# Side-chain changes in a minibinder against aspartate 1-decarboxylase

This site on a Planctomycetota aspartate 1-decarboxylase poses a mixed chemical problem: a binder must cover nonpolar strand residues while accommodating a short helix and an acidic, proline-containing tail. All structures and binding outcomes here are computed predictions, not measurements.

Target sequence: MHLRLLKSKLHKATVTETVLDYHGSVTIDEDLMEAVGLLASEVVTIANLSTGQRAETYVIRGQRGSGIIGLNGAVARLAEPGDRIIVFSYAFLTPDEVASHQPRVAILDEHNAVVERWEEPSVS

Starting binder, a helical design of 86 residues: GKDADISRETFKEFLRYAKQYTYALMHGLPKDIRERFRREFFEFAKKHGMSERAVRFVFNMAMAMLMGVPLTAEEVYEMFQEVFNQ

Backbone model:
Amino acid sequence: MHLRLLKSKLHKATVTETVLDYHGSVTIDEDLMEAVGLLASEVVTIANLSTGQRAETYVIRGQRGSGIIGLNGAVARLAEPGDRIIVFSYAFLTPDEVASHQPRVAILDEHNAVVERWEEPSVS
Amino acid sequence: GKDADISRETFKEFLRYAKQYTYALMHGLPKDIRERFRREFFEFAKKHGMSERAVRFVFNMAMAMLMGVPLTAEEVYEMFQEVFNQ
Repeated sequence: MHLRLLKSKLHKATVTETVLDYHGSVTIDEDLMEAVGLLASEVVTIANLSTGQRAETYVIRGQRGSGIIGLNGAVARLAEPGDRIIVFSYAFLTPDEVASHQPRVAILDEHNAVVERWEEPSVS
Repeated sequence: GKDADISRETFKEFLRYAKQYTYALMHGLPKDIRERFRREFFEFAKKHGMSERAVRFVFNMAMAMLMGVPLTAEEVYEMFQEVFNQ
């Protein structure tokens, strides 16, 4: 049996650009990708906090350190620059794998700087 | 293992603390509320001698339930026993 668990999340990302005439994708600053373990071509869900709309698309790398969060193609219609969104993906895990799984979540400010991360569960 | 010694009733209480904490995380509740719920969850785990693996399992299962995985607390307890009673 495989369970669908949260793998990666960028919480309250600010959309920096929209590019309608391009392949459907989301461009994400590579530093942000690394912060939460997102890979190029990984399918993510985009949820717009301003409108409640959601869509799935795949990740492409943005310039490291730029703070870019770009919505391309059809998903560009979900938002305007300045909108706050959630970007997240799932892992499909066996019950045994759940005991070692660590979801990676970053909370962003309006400039897409990481201001908080979820801490690793610990009893020490 | 010792993790598997937890009773069904105590496990469901552990899961309830985990759901409270994961709810606060997922919905971005105020930091002081999130820290209080985190502390309550980890203190419960320490009180009952739960390993780091058990804490991760229960935390992740609580999050999965909140994200819409259709599991009951009884089913989560049964999975816990399968994983930790080996």

Each variant is made from, and compared with, the parent sequence, meaning the best design up to that point. All changes are in the binder.

## Ser51Tyr

Ser51 lies in a loop and has no stable contact with the target. Relative to the parent sequence, the predicted binding outcome for Ser51Tyr is a large loss. The variant cannot be placed reliably on the target, and the contacts do not explain why.

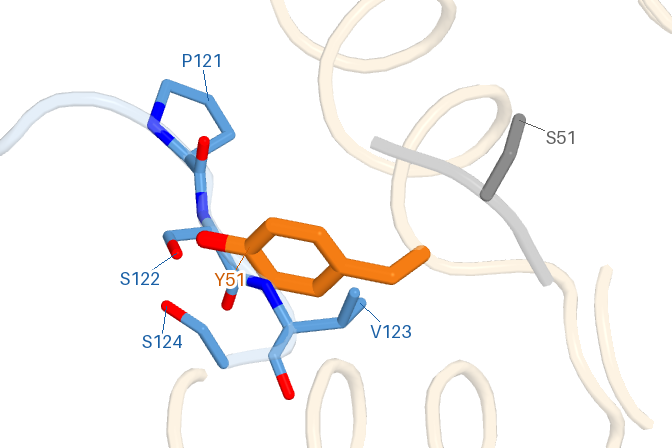
Ser51Tyr overlaid on the parent sequence's pose, with the old side chain gray, the new one orange, and target Pro121, Ser122, Val123 and Ser124 blue. The close-ups each come from a single predicted structure, whose polar contacts are dashed; the description keeps to bonds found in a majority of the models.

## Val83Arg/Gln86Lys

Val83 in helix 4 rests against target Pro95 and Asp96, while loop residue Gln86 has no consistent partner. Val83Arg/Gln86Lys is predicted to strongly disfavor complex formation. Arg83 keeps target Pro95 and forms a salt bridge with Asp96, and Lys86 stays free, but binder Arg56 loses target Ser100 and Gln102. The new ion pair may not repay that disturbance, though neither change is isolated.

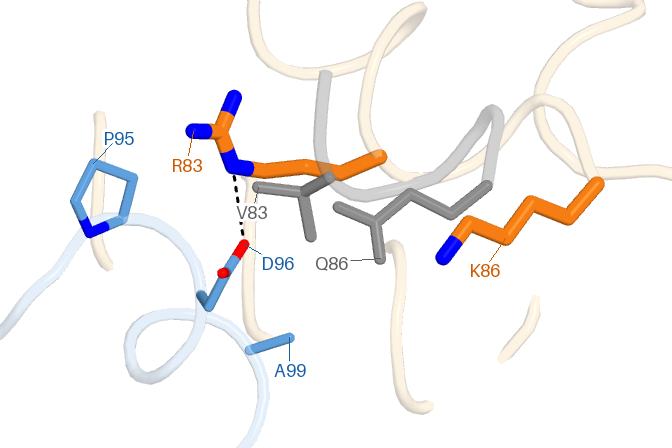
Val83Arg/Gln86Lys with target Pro95, Asp96 and Ala99.

## Met79Leu

Met79 in helix 4 contacts target Met1. Applied to this binder, Met79Leu is predicted to be beneficial for binding. Leucine keeps the same partner, so its advantage may lie in a less flexible side chain that costs less to immobilize. The change is carried forward.

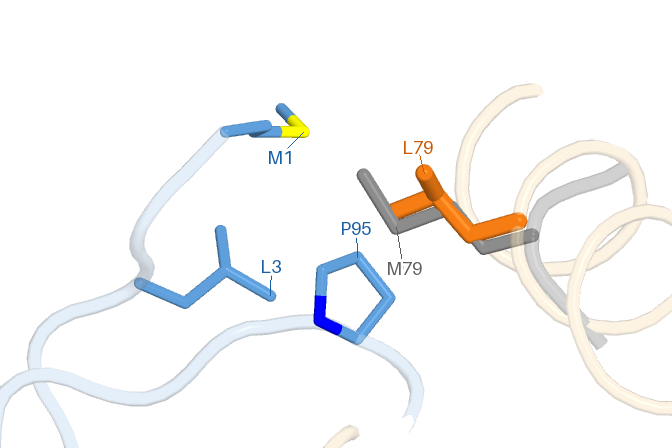
Met79Leu with target Met1, Leu3 and Pro95.

## Glu52Lys/Met67Arg

In helix 3, Glu52 grazes target Pro121 and Ser122, and Met67 lies against target Leu6 and Tyr90. According to the prediction, Glu52Lys/Met67Arg binds far worse than the parent sequence. No dependable complex emerges. A charge beside nonpolar residues is one possible cause, but the reversal at position 52 may also contribute.

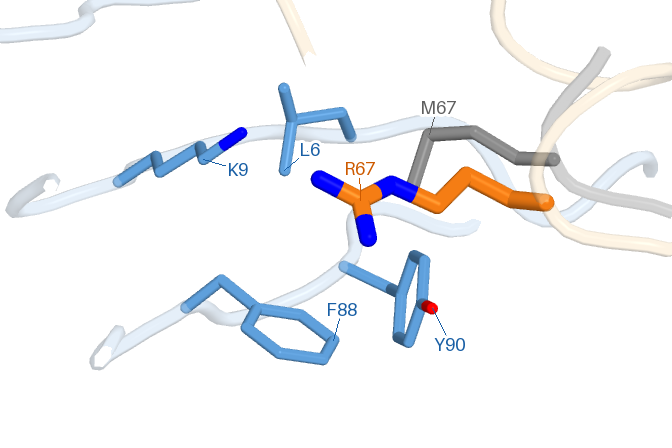
Met67Arg with target Leu6, Lys9, Phe88 and Tyr90.

## Arg38Phe

Arg38 in helix 2 forms a salt bridge with target Glu119. With Arg38Phe, modelled binding weakens sharply. The ring only brushes target Pro121 and Ser122, apparently a poor substitute for charge pairing with the acidic tail.

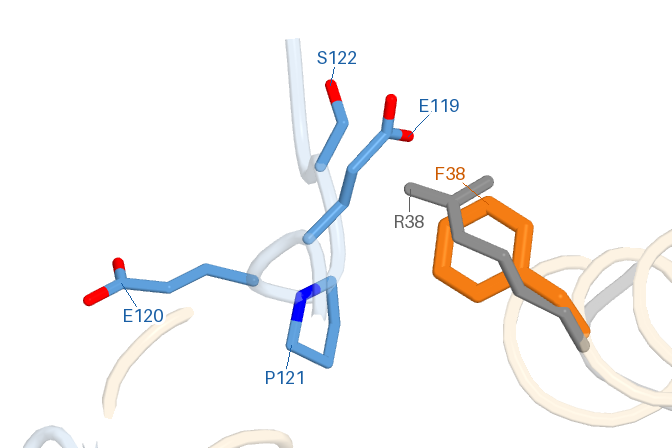
Arg38Phe with target Glu119, Glu120, Pro121 and Ser122.

## Met67Tyr

Met67 covers target Leu6 and Tyr90. Against the parent sequence, the computed binding outcome for Met67Tyr is a loss. Tyrosine gives up both partners and just reaches target Lys9, suggesting that a rigid ring cannot settle where flexible methionine does.

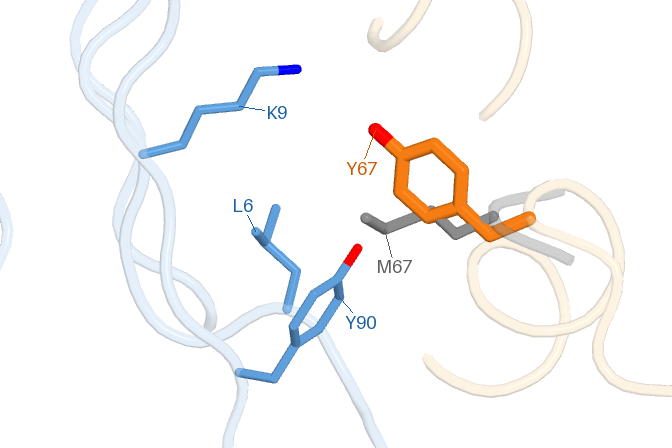
Met67Tyr with target Leu6, Lys9 and Tyr90.

## Met63Arg

Met63 in helix 3 sits among target Leu6, Pro103 and Trp118. Met63Arg is expected to greatly disfavor complex formation. No reliable bound arrangement is found, probably because these nonpolar neighbors cannot compensate for stripping water from a charged group.

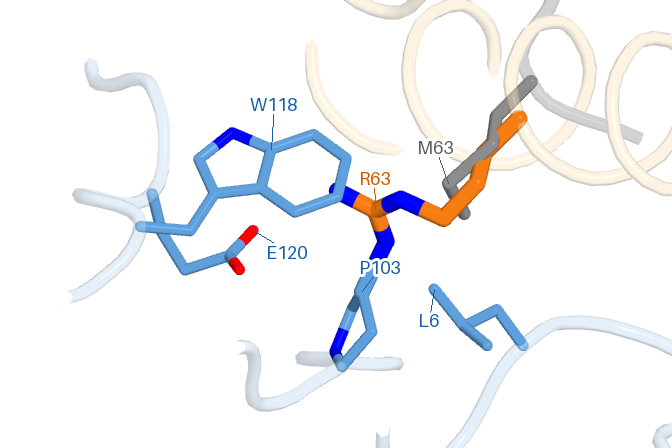
Met63Arg with target Leu6, Pro103, Trp118 and Glu120.

## Arg56Tyr

Arg56 in helix 3 touches target Ala99 and Ser100, hydrogen-bonds to Gln102 and pairs with Glu120. Arg56Tyr is predicted to be detrimental to binding. Tyrosine retains target Ala99 and Gln102 and bonds to the Pro121 backbone, but the Glu120 salt bridge disappears, as does that between binder Arg38 and target Glu119. The lost charge pairing plausibly outweighs the new bond.

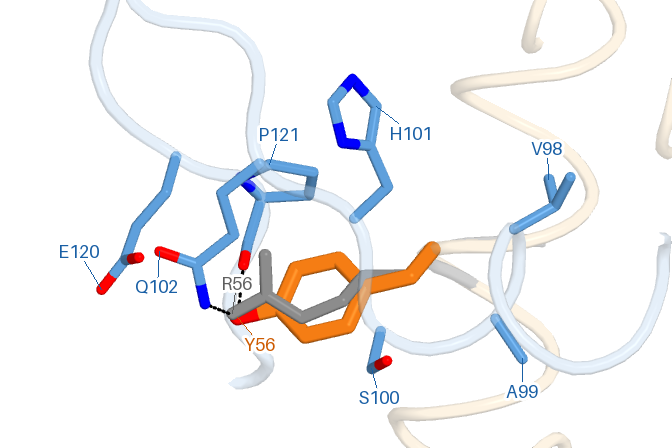
Arg56Tyr with target Ala99, Ser100, Gln102, Glu120 and Pro121.

## Asn60Leu

Asn60 in helix 3 contacts target Leu5 and Val98 and hydrogen-bonds to the backbone of Val98 and His101. With Asn60Leu, predicted binding weakens greatly. Leucine fits against target Val98, His101 and Pro103, but although similar in size to asparagine, it lacks the amide and probably leaves backbone groups unsatisfied.

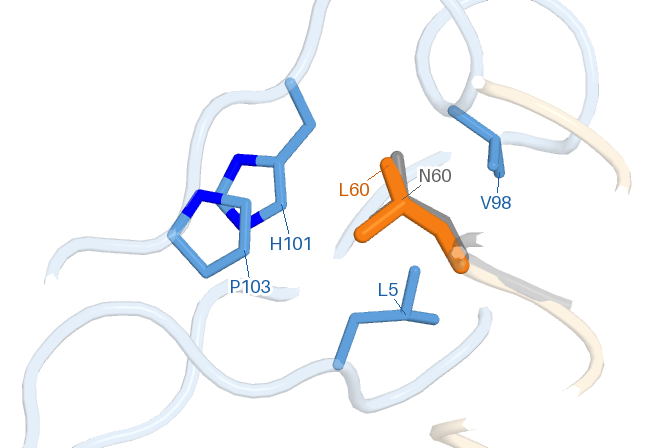
Asn60Leu with target Leu5, Val98, His101 and Pro103.

## Asn60Phe/Met63Val

Asn60 bonds to the target backbone, and Met63, a helical turn away, meets target Leu6, Pro103 and Trp118. In the prediction, Asn60Phe/Met63Val binds much worse than the parent sequence. Its placement on the target is uncertain. Removing the amide and shortening a nonpolar side chain could both be costly.

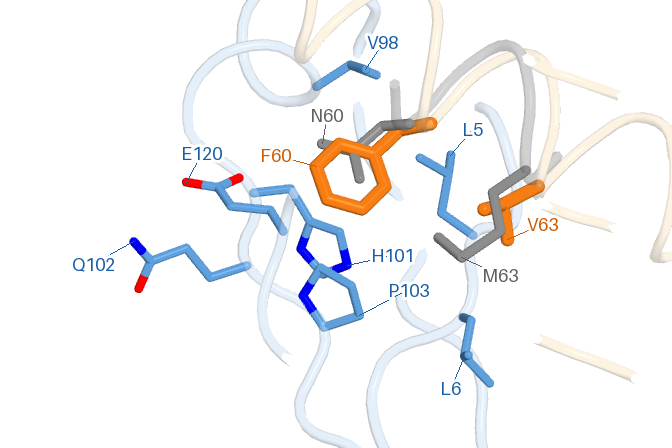
Asn60Phe/Met63Val with target Leu5, Leu6, Val98, His101 and Pro103.

## Met67Glu

Met67 presents an uncharged side chain to target Leu6 and Tyr90. The predicted binding outcome for Met67Glu is a large loss from the parent sequence. Glutamate finds no lasting partner, and the binder's Met26 and Arg56 lose their respective interactions with target Trp118 and Glu120. A carboxylate presumably prefers water to this patch.

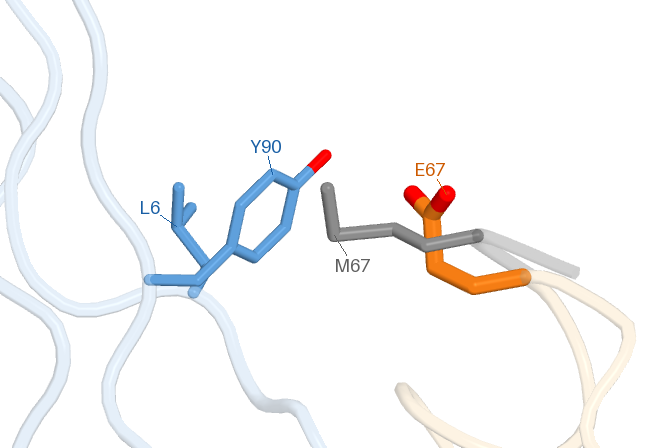
Met67Glu with target Leu6 and Tyr90.

## Arg53Val/Val83Asn

Arg53 in helix 3 lies against target Ala99, and Val83 against target Pro95 and Asp96. Arg53Val/Val83Asn is computed to heavily disfavor complex formation. No trustworthy binding geometry results. Either change could loosen the fit along the target helix, and their effects cannot be separated.

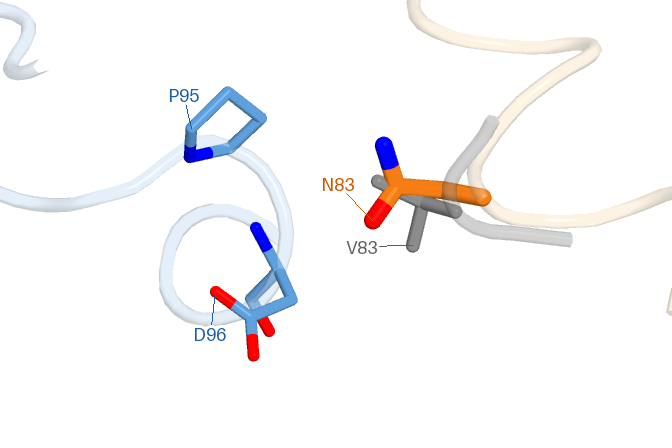
Val83Asn with target Pro95 and Asp96.

## Ala45Asp

Ala45 in helix 2 makes marginal contact with target Val123. In this binder, Ala45Asp is predicted to be detrimental to binding. Aspartate has no stable partner, and binder Arg56 loses its hydrogen bond to target Gln102. The contacts give no clear cause, although negative charge near an acidic tail may be unfavorable.

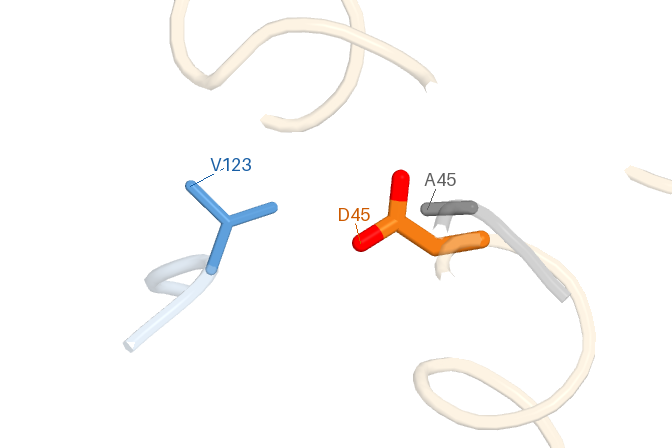
Ala45Asp with target Val123.

## Phe42Arg/Glu82Lys

Phe42 in helix 2 rests on target Pro121 and Ser122, whereas Glu82 in helix 4 has no regular partner. According to the prediction, Phe42Arg/Glu82Lys binds about as well as the parent sequence. Lys82 remains free, and Arg42 hydrogen-bonds to the target backbone at Glu120 and Ser122, perhaps offsetting the lost ring. Neither change is kept.

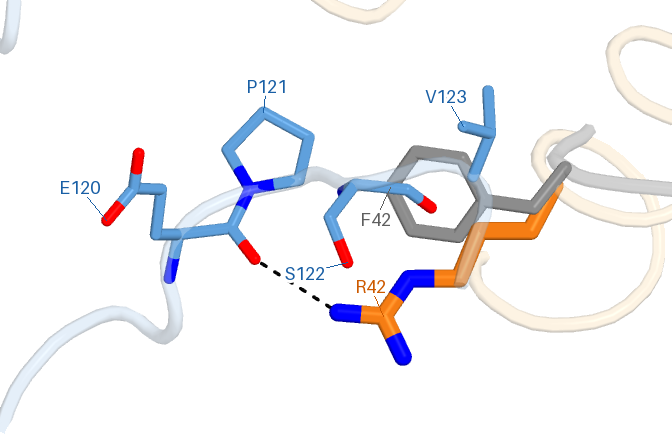
Phe42Arg with target Glu120, Pro121, Ser122 and Val123.

## Gly28Glu

Gly28, in the loop after helix 1, makes no persistent target contact. With Gly28Glu, modelled binding improves. Glutamate touches and hydrogen-bonds to target His11 and forms a salt bridge with Lys12, which likely helps by extending the interface to a complementary polar patch. The change joins Met79Leu in the parent sequence.

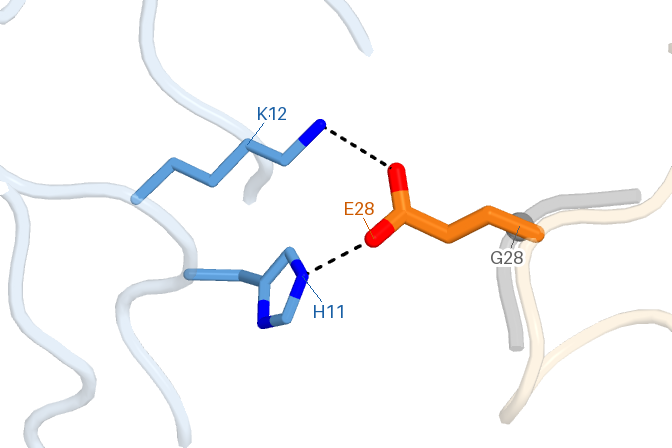
Gly28Glu with target His11 and Lys12.

## Asn60Phe

Asn60 contacts target Leu5, Val98 and His101, bonding to the backbone of the latter two. Compared with the parent sequence, the expected binding outcome for Asn60Phe is a large loss. The ring touches the same residues and adds target Pro103, but makes no hydrogen bonds. As with leucine, nonpolar contact seems unable to replace them.

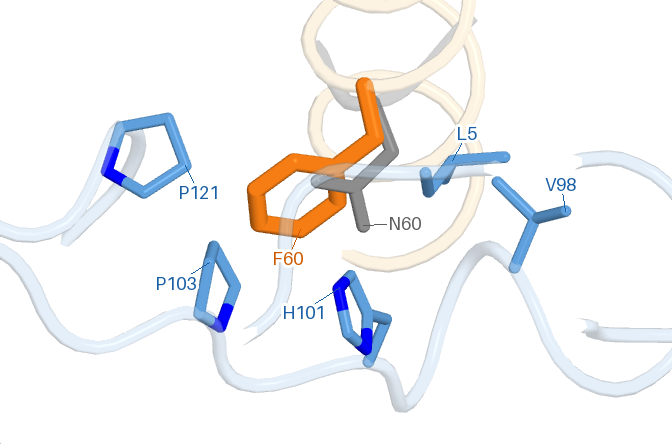
Asn60Phe with target Leu5, Val98, His101 and Pro103.

## Phe42Val/Val69Leu

Phe42 contacts target Pro121 and Ser122, while loop residue Val69 skims target Leu3 and Arg4. Phe42Val/Val69Leu is predicted to favor complex formation. Val42 adds target Val123, Leu69 settles against target Leu3, and binder Tyr21 gains target Pro121 and a hydrogen bond to the Glu119 backbone. A smaller residue may let the tail fit more closely while a longer one reaches the strand, but neither can be credited alone. Both are carried forward.

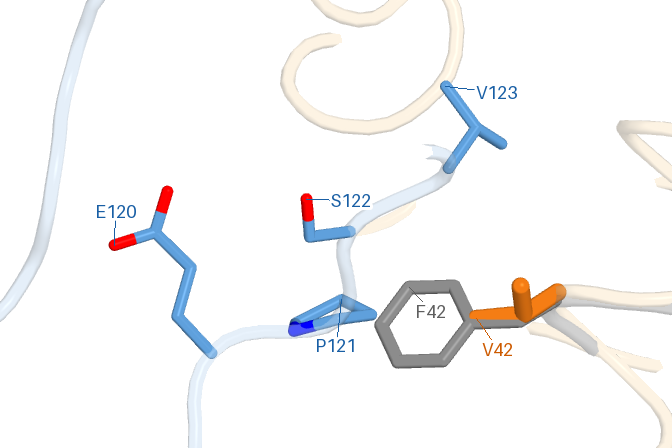
Phe42Val with target Glu120, Pro121, Ser122 and Val123.

## Arg34Tyr/Asn60Gln

Arg34 in helix 2 forms a salt bridge with target Glu116, and Asn60 bonds to the target backbone at Val98 and His101. Arg34Tyr/Asn60Gln is predicted to be highly detrimental to binding. Tyr34 replaces the salt bridge with a hydrogen bond, and Gln60 keeps only the backbone bond to target His101. The lost charge, the longer amide side chain or both may be responsible.

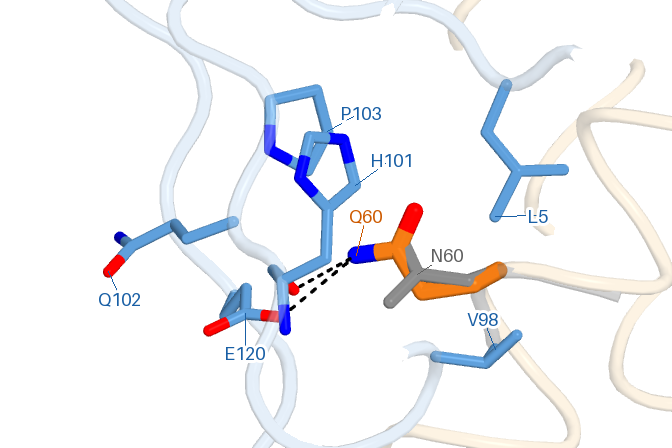
Asn60Gln with target Leu5, Val98, His101 and Pro103.

## Glu28Asp

Glu28 hydrogen-bonds to target His11 and pairs with Lys12. According to the prediction, Glu28Asp binds much like the parent sequence. The shorter acid retains only the salt bridge, suggesting that charge is the more important feature here. Glutamate is kept.

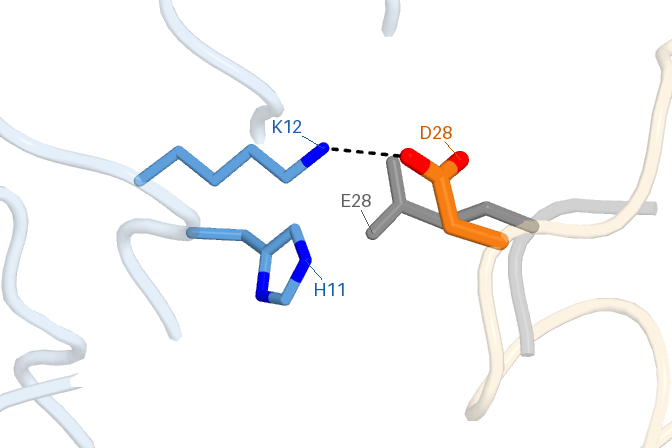
Glu28Asp with target His11 and Lys12.

## Final design and target preferences

The best design carries Gly28Glu/Phe42Val/Val69Leu/Met79Leu. It is predicted to bind far better than the starting binder, and its interface is modelled with confidence.

Final sequence: GKDADISRETFKEFLRYAKQYTYALMHELPKDIRERFRREFVEFAKKHGMSERAVRFVFNMAMAMLMGLPLTAEEVYELFQEVFNQ

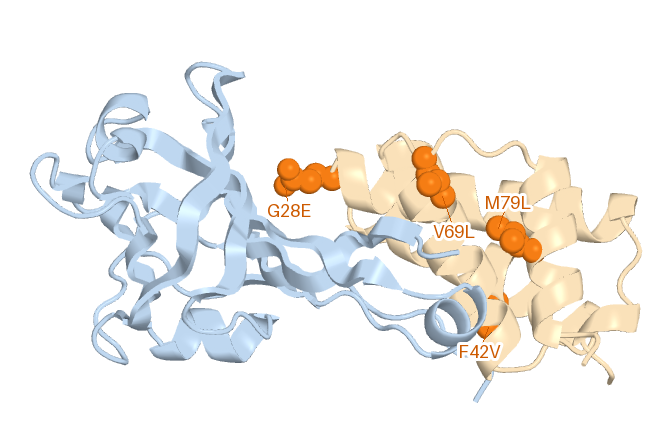
The final complex, with the target pale blue, the binder pale orange and side chains that differ from the start as orange spheres.

The predictions favor an interface centered on binder helix 3. Position 60 calls for asparagine, whose amide bonds to the target backbone at Val98 and His101. Methionine is favored at positions 63 and 67, facing the nonpolar patch of target Leu6, Tyr90 and Trp118.

Around this center, they favor matched charges: Arg38 and Arg56 opposite target Glu119 and Glu120, and an acid at position 28 opposite target Lys12. Arg34 may serve likewise at target Glu116, though it is never changed alone. Aliphatic side chains suit the edges, with leucine at 79 and the combination of valine at 42 and leucine at 69.

The predictions argue against charge at 63 or 67, tyrosine at 51 or 67, aspartate at 45, aromatic replacements for the arginines that pair with the tail, and exchanging the hydrogen bonds of Asn60 for nonpolar bulk.